# Mutating a helical minibinder against IsdG

The starting design was an 81-residue helical minibinder that lay with its first helix against the strands and helices of its target, the heme-degrading monooxygenase IsdG from Bacillales.

Target sequence: MIVVQNKFQTKKGFGEKMGAAFTKNDLETFKGFIRVEVLLTQGVEETDELSVNMYWEDKESFETWRNSDSFKKSHARPAEGSSEAKTESPIISNKISIFDVVAVKEGAVTK

Starting binder: GQSERDSQIFSLIPFIRVVVEENGGDGVEENLSPEDLKLLYLSVGFLARQLSEDSIREIFREDPETYRVFMRMAERLRAAQ

Computed backbone of the complex, before any changes:
């Protein structure tokens, strides 16, 4: 089991609004998809910090999704050499990390 | 970097789709707060500079209402320059 994390820094207020959209997709239709969780870091004052954690059974299942039409819909962009000066985005930056899950302990949950 | 920009593009598309769909479709501009409307315009403006019209049409091919909203807002942004 792996976790693919995308951690965003965004303009204050945007991360929470953007986060709500990350579960409105067809991820559950892909073999080996386990779950997605969207986390907003508490105590960040100047910006939002949002972590999108995708849980997959294995790397192959994740790669199948990453190569799907659902993922690649927006890959057609201007050729290199295009000017992008002063293009403002509500997303400041992001970092992608891939983790092996090495241990899990389940708690008692109220049902 | 290019991987980072790709991630931003891929993250903003579902955001725009959801915001439009949940806030009245073609009526979205009347149903959003000024702050949320600013965020929507910022997202549209960014994508319109990163993607060709053909790519935008393909992305929203099965969502013509969002396509109309997107193109209307992008045109307003371009006309304001």
């Amino acid at each position: 089991m792996i976790v693919v994390q995308n951690k965003f820094q965004t303009k204050k207020g945007f991360g929470e609004k953007m986060g709500a959209a990350f579960t409105k997709n067809d991820l559950e239709t892909f073999k080996g998809f386990i779950r997605v969780e969207v986390l907003l870091t508490q105590g960040v004052e100047e910006t939002d910090e949002l972590s999108v954690n995708m849980y997959w059974e294995d790397k192959e299942s994740f790669e199948t999704w990453r190569n799907s039409d659902s993922f690649k819909k927006s890959h057609a962009r201007p050729a290199e050499g295009s000017s992008e000066a002063k293009t403002e985005s509500p997303i400041i930056s992001n970092k992608i990390s891939i983790f092996d899950v090495v241990a899990v302990k389940e708690g008692a949950v109220t049902k | 970097g290019q991987s980072e920009r790709d991630s931003q593009i891929f993250s903003l598309i579902p955001f725009i789709r959801v915001v439009v769909e949940e806030n009245g479709g073609d009526g979205v501009e009347e149903n959003l707060s000024p702050e949320d409307l600013k965020l929507l315009y910022l997202s549209v403006g960014f994508l319109a500079r990163q993607l060709s019209e053909d790519s935008i049409r393909e992305i929203f091919r099965e969502d013509p209402e969002t396509y109309r909203v997107f193109m209307r807002m992008a045109e307003r942004l371009r006309a304001a320059q």

On the binder's helix 1, E4 and S7 hydrogen-bonded to target N94, while S11, L12 and F15 met a nonpolar surface that included target F8, F14 and M18. Helix 2 ran along the target loop from T87 to P90. Binder E22 and D36 formed salt bridges with target K24 and K17, respectively.

All structures and binding outcomes here were computed, and none has been measured. Each candidate was made from, and compared with, the best design up to that point, called the reference.

## P14L

The first candidate carried P14L, and predicted binding rose. The proline in helix 1 had only grazed target A21, whereas leucine rested against both A21 and F22. Proline also lacks the amide hydrogen that a regular helix uses, so its removal may have mattered as much as the added contact. This candidate became the reference.

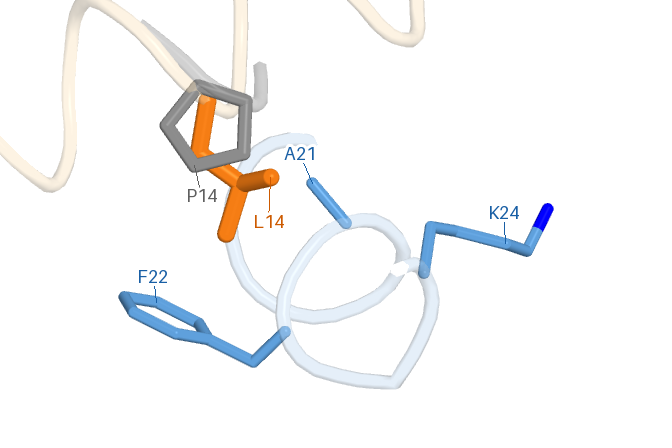
P14L beside target A21, F22 and K24, with the old side chain in gray, the new one in orange and target residues in blue. Throughout, dashed lines are the polar contacts of just the one model drawn; only those that persist from model to model count as bonds in the text.

## E4D

Against the target, the E4D variant was predicted to perform on par with the reference. Aspartate kept the negative charge near the start of helix 1 and, although shorter, still reached target N94. The mutation was not retained.

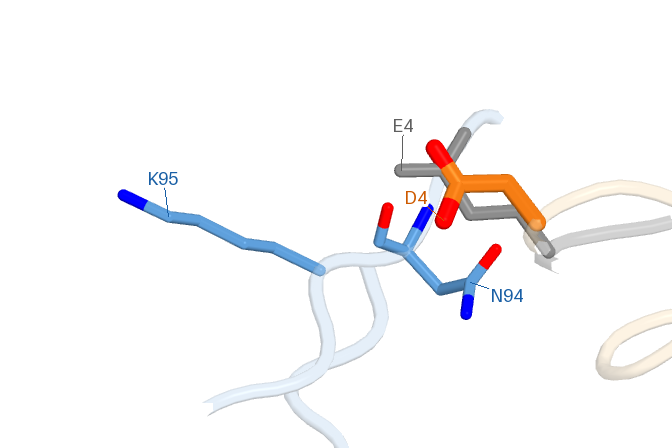
E4D with target N94 and K95.

## S11N/Q50H

After S11N/Q50H, the binder was expected to hold the target far more loosely. Binder S11 had sat against target F8 and F22, while Q50 in helix 2 had brushed target P78 and E84. The candidate could not be placed reliably on the target. A polar amide may suit those aromatic rings poorly, but neither mutation was tested alone, and both were dropped.

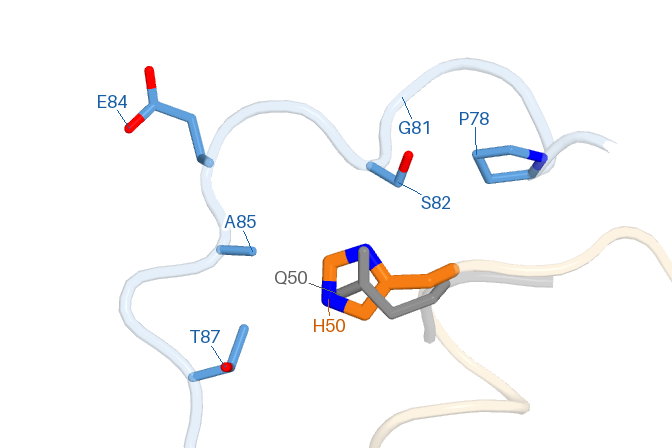
Q50H with target P78, E84 and neighbouring residues.

## S11K

With S11K, modelled binding weakened greatly. Lysine lay against target F8 and F22 just as serine had, so the likely cost was placing a charge among nonpolar rings, where it would be poorly solvated. The reference kept its serine.

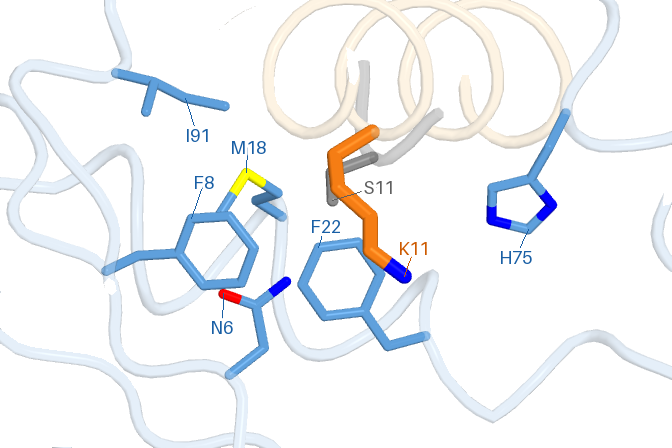
S11K among target N6, F8, M18, F22, H75 and I91.

## L14P/S55A

When L14P/S55A was tried, computed binding dropped. Restoring proline reduced the packing against target A21 and F22 to a glancing contact with A21. In helix 3, alanine lost the light touch of binder S55 on target R77. The earlier result for P14L made proline the likelier cause, and the pair was discarded.

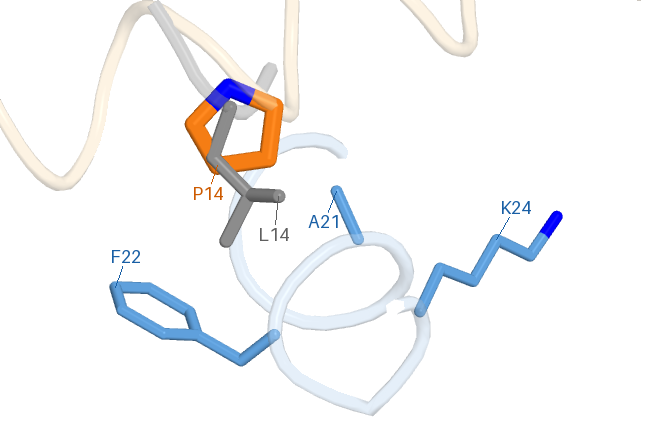
L14P with target A21, F22 and K24.

## D6N/S43D

The D6N/S43D variant performed far worse than the reference in the prediction. Binder D6 had been at the edge of target H75, and S43 in helix 2 at the edge of target F14 and P90. No dependable arrangement of the new complex emerged. A carboxylate near that nonpolar pair could have been costly, as could losing the charge at binder position 6. Neither mutation was kept.

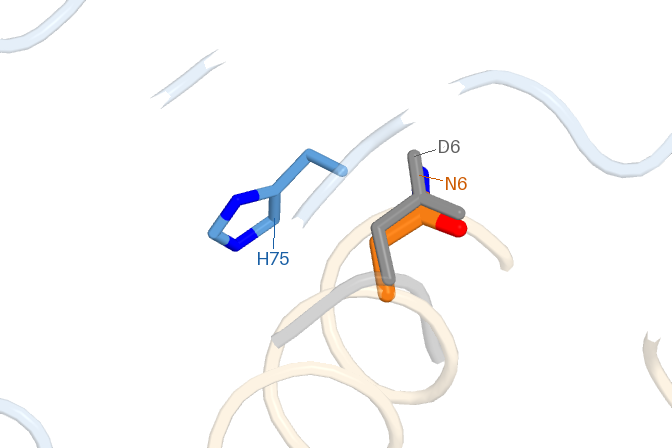
D6N near target H75, with the variant laid onto the earlier design's pose.

## F10D/L14A

After F10D/L14A, the binder was predicted to hold on about as tightly as the reference. Binder F10 had packed against target S74 and H75, but aspartate only skimmed H75. Alanine at position 14 kept just a faint contact with target A21. The thinner contacts did not explain the unchanged outcome, and the reference stayed as it was.

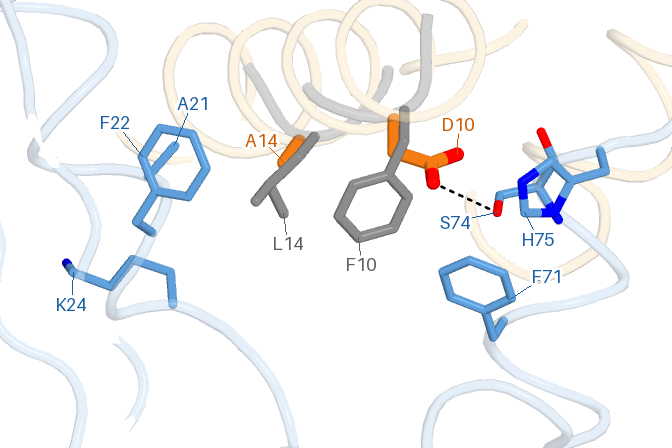
F10D/L14A with target A21, F22, K24, F71, S74 and H75.

## F10Y

With F10Y, predicted binding improved. The ring exchanged target S74 and H75 for the aromatic W65 and F71, which plausibly offered a better packing surface. Elsewhere, binder D6 gained contact with target F71, and binder E4 added a backbone hydrogen bond to target N94 and packing against I96. This candidate became the reference.

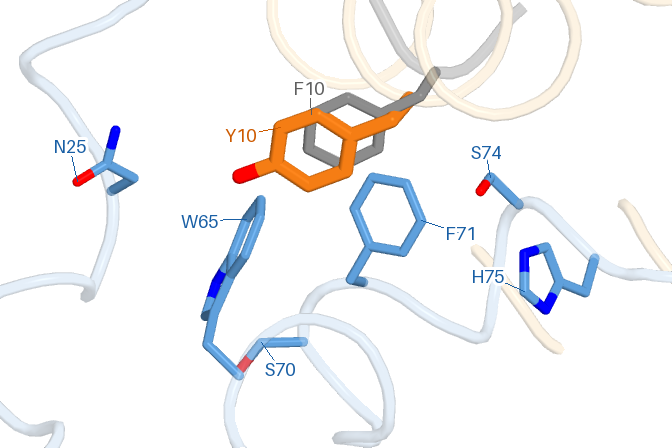
F10Y with target N25, W65, S70, F71, S74 and H75.

## Q8Y/Y10D

Q8Y/Y10D came next, and modelled binding fell steeply. Tyrosine at position 8 traded the glutamine's hydrogen bond to target N94 for bonds to S89 and the I91 backbone. Aspartate at position 10 left target W65 and F71, forming a hydrogen bond to H75 and a salt bridge with R77. Binder Q50 and S52 also lost their backbone bonds to target A79 and R77. The new polar contacts apparently did not repay these losses, though neither mutation could be blamed alone. Both were set aside.

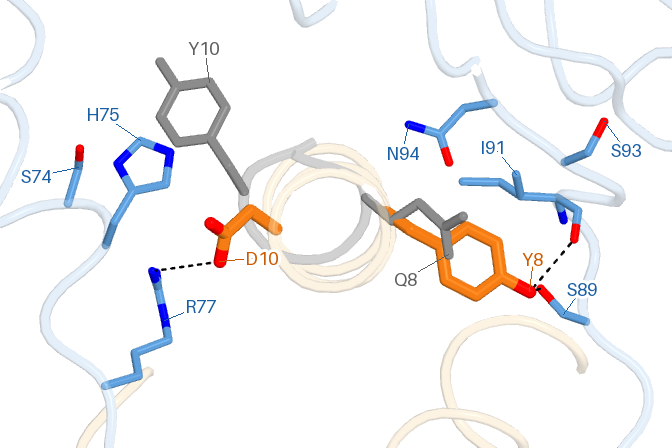
Q8Y/Y10D with target residues including H75, R77, S89, I91 and N94.

## E4Q/L14M

Against the target, the E4Q/L14M variant was computed to perform worse than the reference. Glutamine still bonded to target N94 but lost the glutamate's packing and hydrogen bond with I96. Methionine only brushed target A21, K24 and N25, where leucine had rested on A21 and F22. Either loss could have been responsible, and the reference was kept.

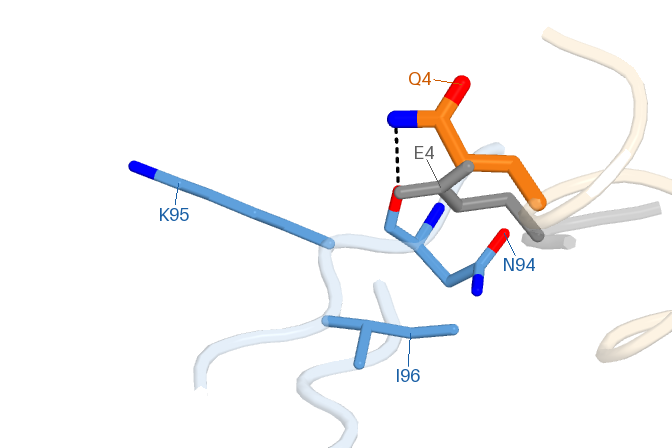
E4Q beside target N94, K95 and I96.

## F15V/D36T

After F15V/D36T, the predicted hold was about as tight as that of the reference. Valine in helix 1 kept target F14 and M18 and met F22 in place of K17. Threonine in helix 2 gave up the salt bridge with target K17, while binder L39 gained contacts with target G13 and M18. Gains and losses may have balanced, and the pair was not adopted.

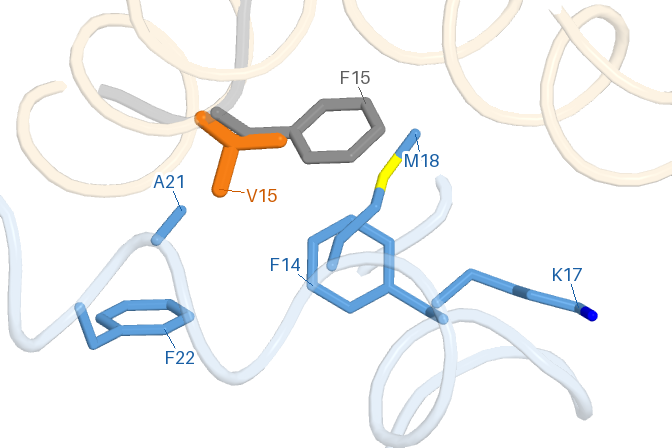
F15V with target F14, K17, M18, A21 and F22.

## S3E/S11A

With S3E/S11A, computed binding improved. Binder S3 had scarcely reached target R66 and I96, whereas E3 made a backbone hydrogen bond with R66. Alanine at position 11 kept target F8 and F22 and added M18, and binder Y10 also came against target F22. Removing a hydroxyl from this nonpolar site may have helped, but the two mutations were not separated. Both entered the new reference.

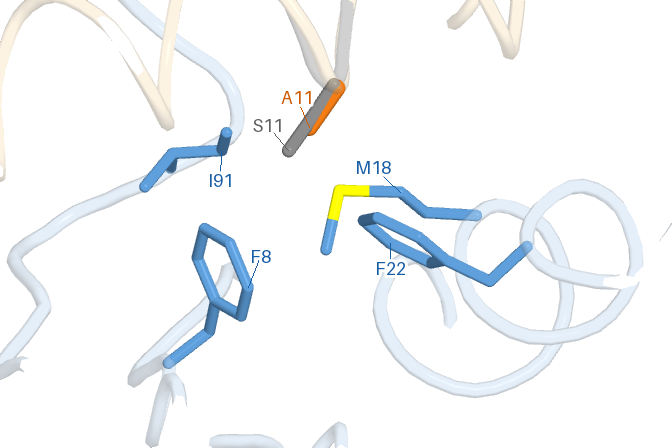
S11A among target F8, M18, F22 and I91.

## Q8M

When Q8M was tried, predicted binding held steady. Methionine stayed against target I91 but lost the glutamine's hydrogen bond to N94, and the bond from binder S7 to target N6 also disappeared. Those bonds seemed dispensable in this setting, but with no gain the reference kept Q8.

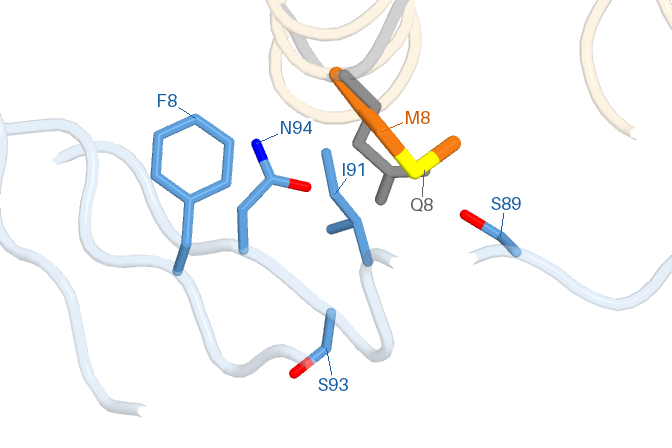
Q8M with target F8, S89, I91, S93 and N94.

## E22Q

The E22Q variant matched the reference in modelled binding. Glutamate in helix 1 had formed a salt bridge with target K24, which the neutral glutamine hardly touched. Water competes well for such charges, perhaps explaining why the bridge counted for little. The mutation was not carried forward.

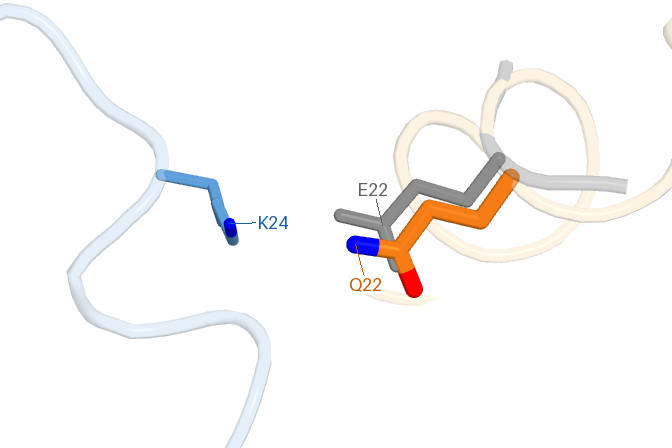
E22Q beside target K24.

## L42E

After L42E, the binder was expected to hold on about as tightly as the reference. Leucine in helix 2 had lain against target K11, E88 and P90, and glutamate replaced that packing with a salt bridge to K11. The exchange appeared roughly even, and leucine stayed.

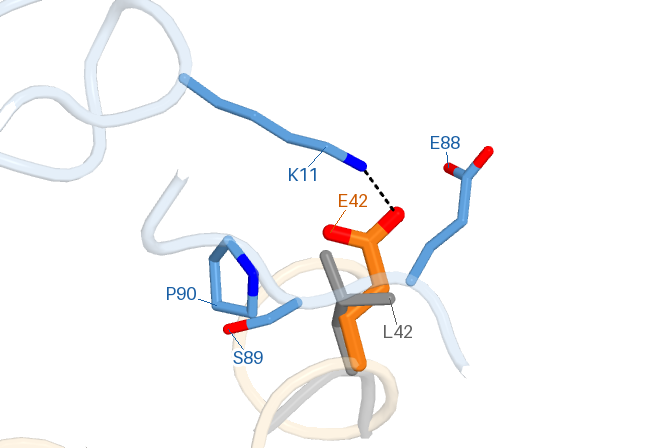
L42E with target K11, E88, S89 and P90.

## A11M

With A11M, computed binding held steady. Methionine met target F8, M18 and F22, as alanine had, although binder L14 and E22 lost packing against target A21 and K24, respectively. Tolerance of this long, neutral side chain suggested that charge, more than size, had been the trouble with lysine. The reference kept alanine.

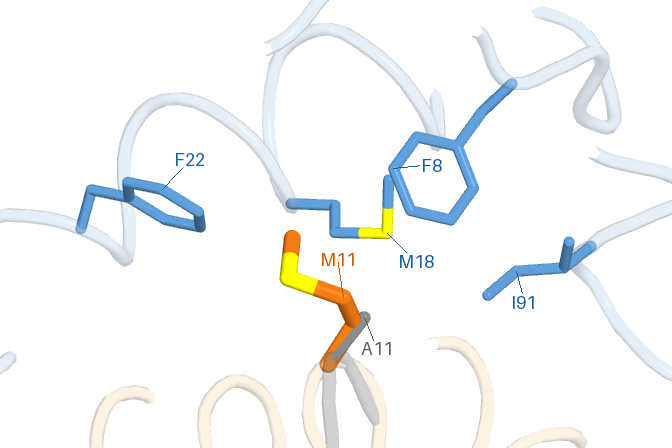
A11M among target F8, M18, F22 and I91.

## L39W

L39W was tried, and predicted binding rose. Leucine in helix 2 had touched target F14 and K17, whereas tryptophan spread across K11, K12, G13, F14 and P90. Its broad ring probably covered this surface more fully, outweighing the contacts that neighbouring binder L42 lost with target K11 and E88. This candidate became the reference.

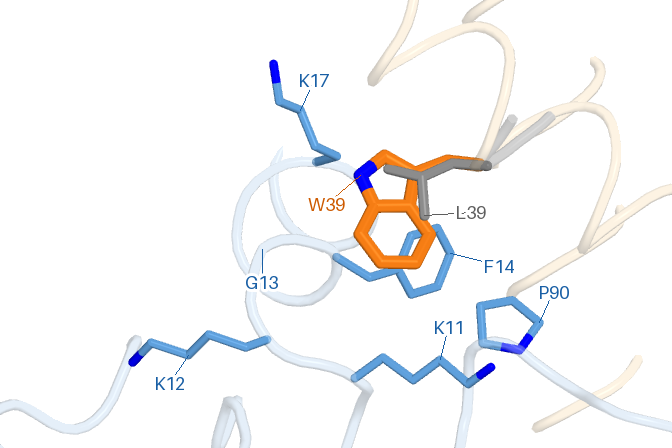
L39W with target K11, K12, G13, F14, K17 and P90.

## The combined design, S3E/F10Y/S11A/P14L/L39W

The L39W candidate was the best overall. Its predicted binding was far better than that of the starting design, and its interface was modelled with confidence.

Final binder: GQEERDSQIYALILFIRVVVEENGGDGVEENLSPEDLKWLYLSVGFLARQLSEDSIREIFREDPETYRVFMRMAERLRAAQ

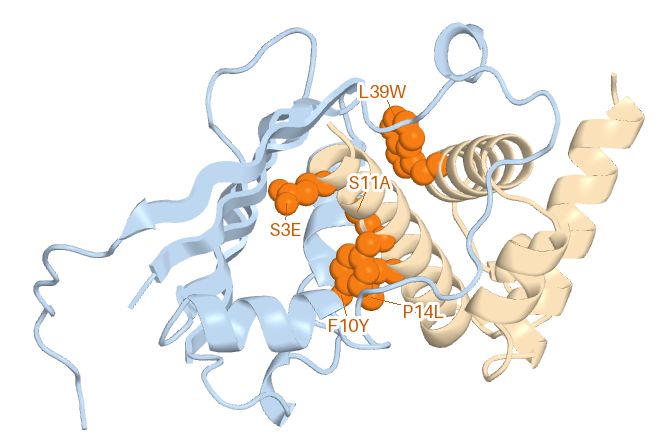
The whole final complex, with the target in pale blue, the binder in pale orange and the side chains that differ from the start as orange spheres.

## What the predictions favored against IsdG

The predictions favored a largely nonpolar face in the middle of helix 1. Tyrosine suited binder position 10, against target F22, W65 and F71. Position 11 took an uncharged, nonpolar side chain against target F8, M18 and F22, with alanine sufficient and methionine tolerated. Leucine served better than proline at position 14, beside target A21 and F22. On helix 2, tryptophan at position 39 was favored for covering target K11 to F14 and P90.

Around this core, binder position 4 accepted either acidic residue beside target N94. Binder L12, V18, F46 and R49 contacted the target in both the starting and final designs, but were never varied. The salt bridges from binder E22 and D36 appeared dispensable, and positions 8, 15 and 42 each tolerated a substitution, with those at 15 and 36 tested only together.

The clearest things to avoid were lysine at binder position 11 and proline at position 14. The predictions also disfavored S11N/Q50H, D6N/S43D and Q8Y/Y10D strongly, and E4Q/L14M less so, although these warnings applied only to the pairs. Overall, they suggested that well-placed aromatic and nonpolar side chains offered more against this surface than additional salt bridges.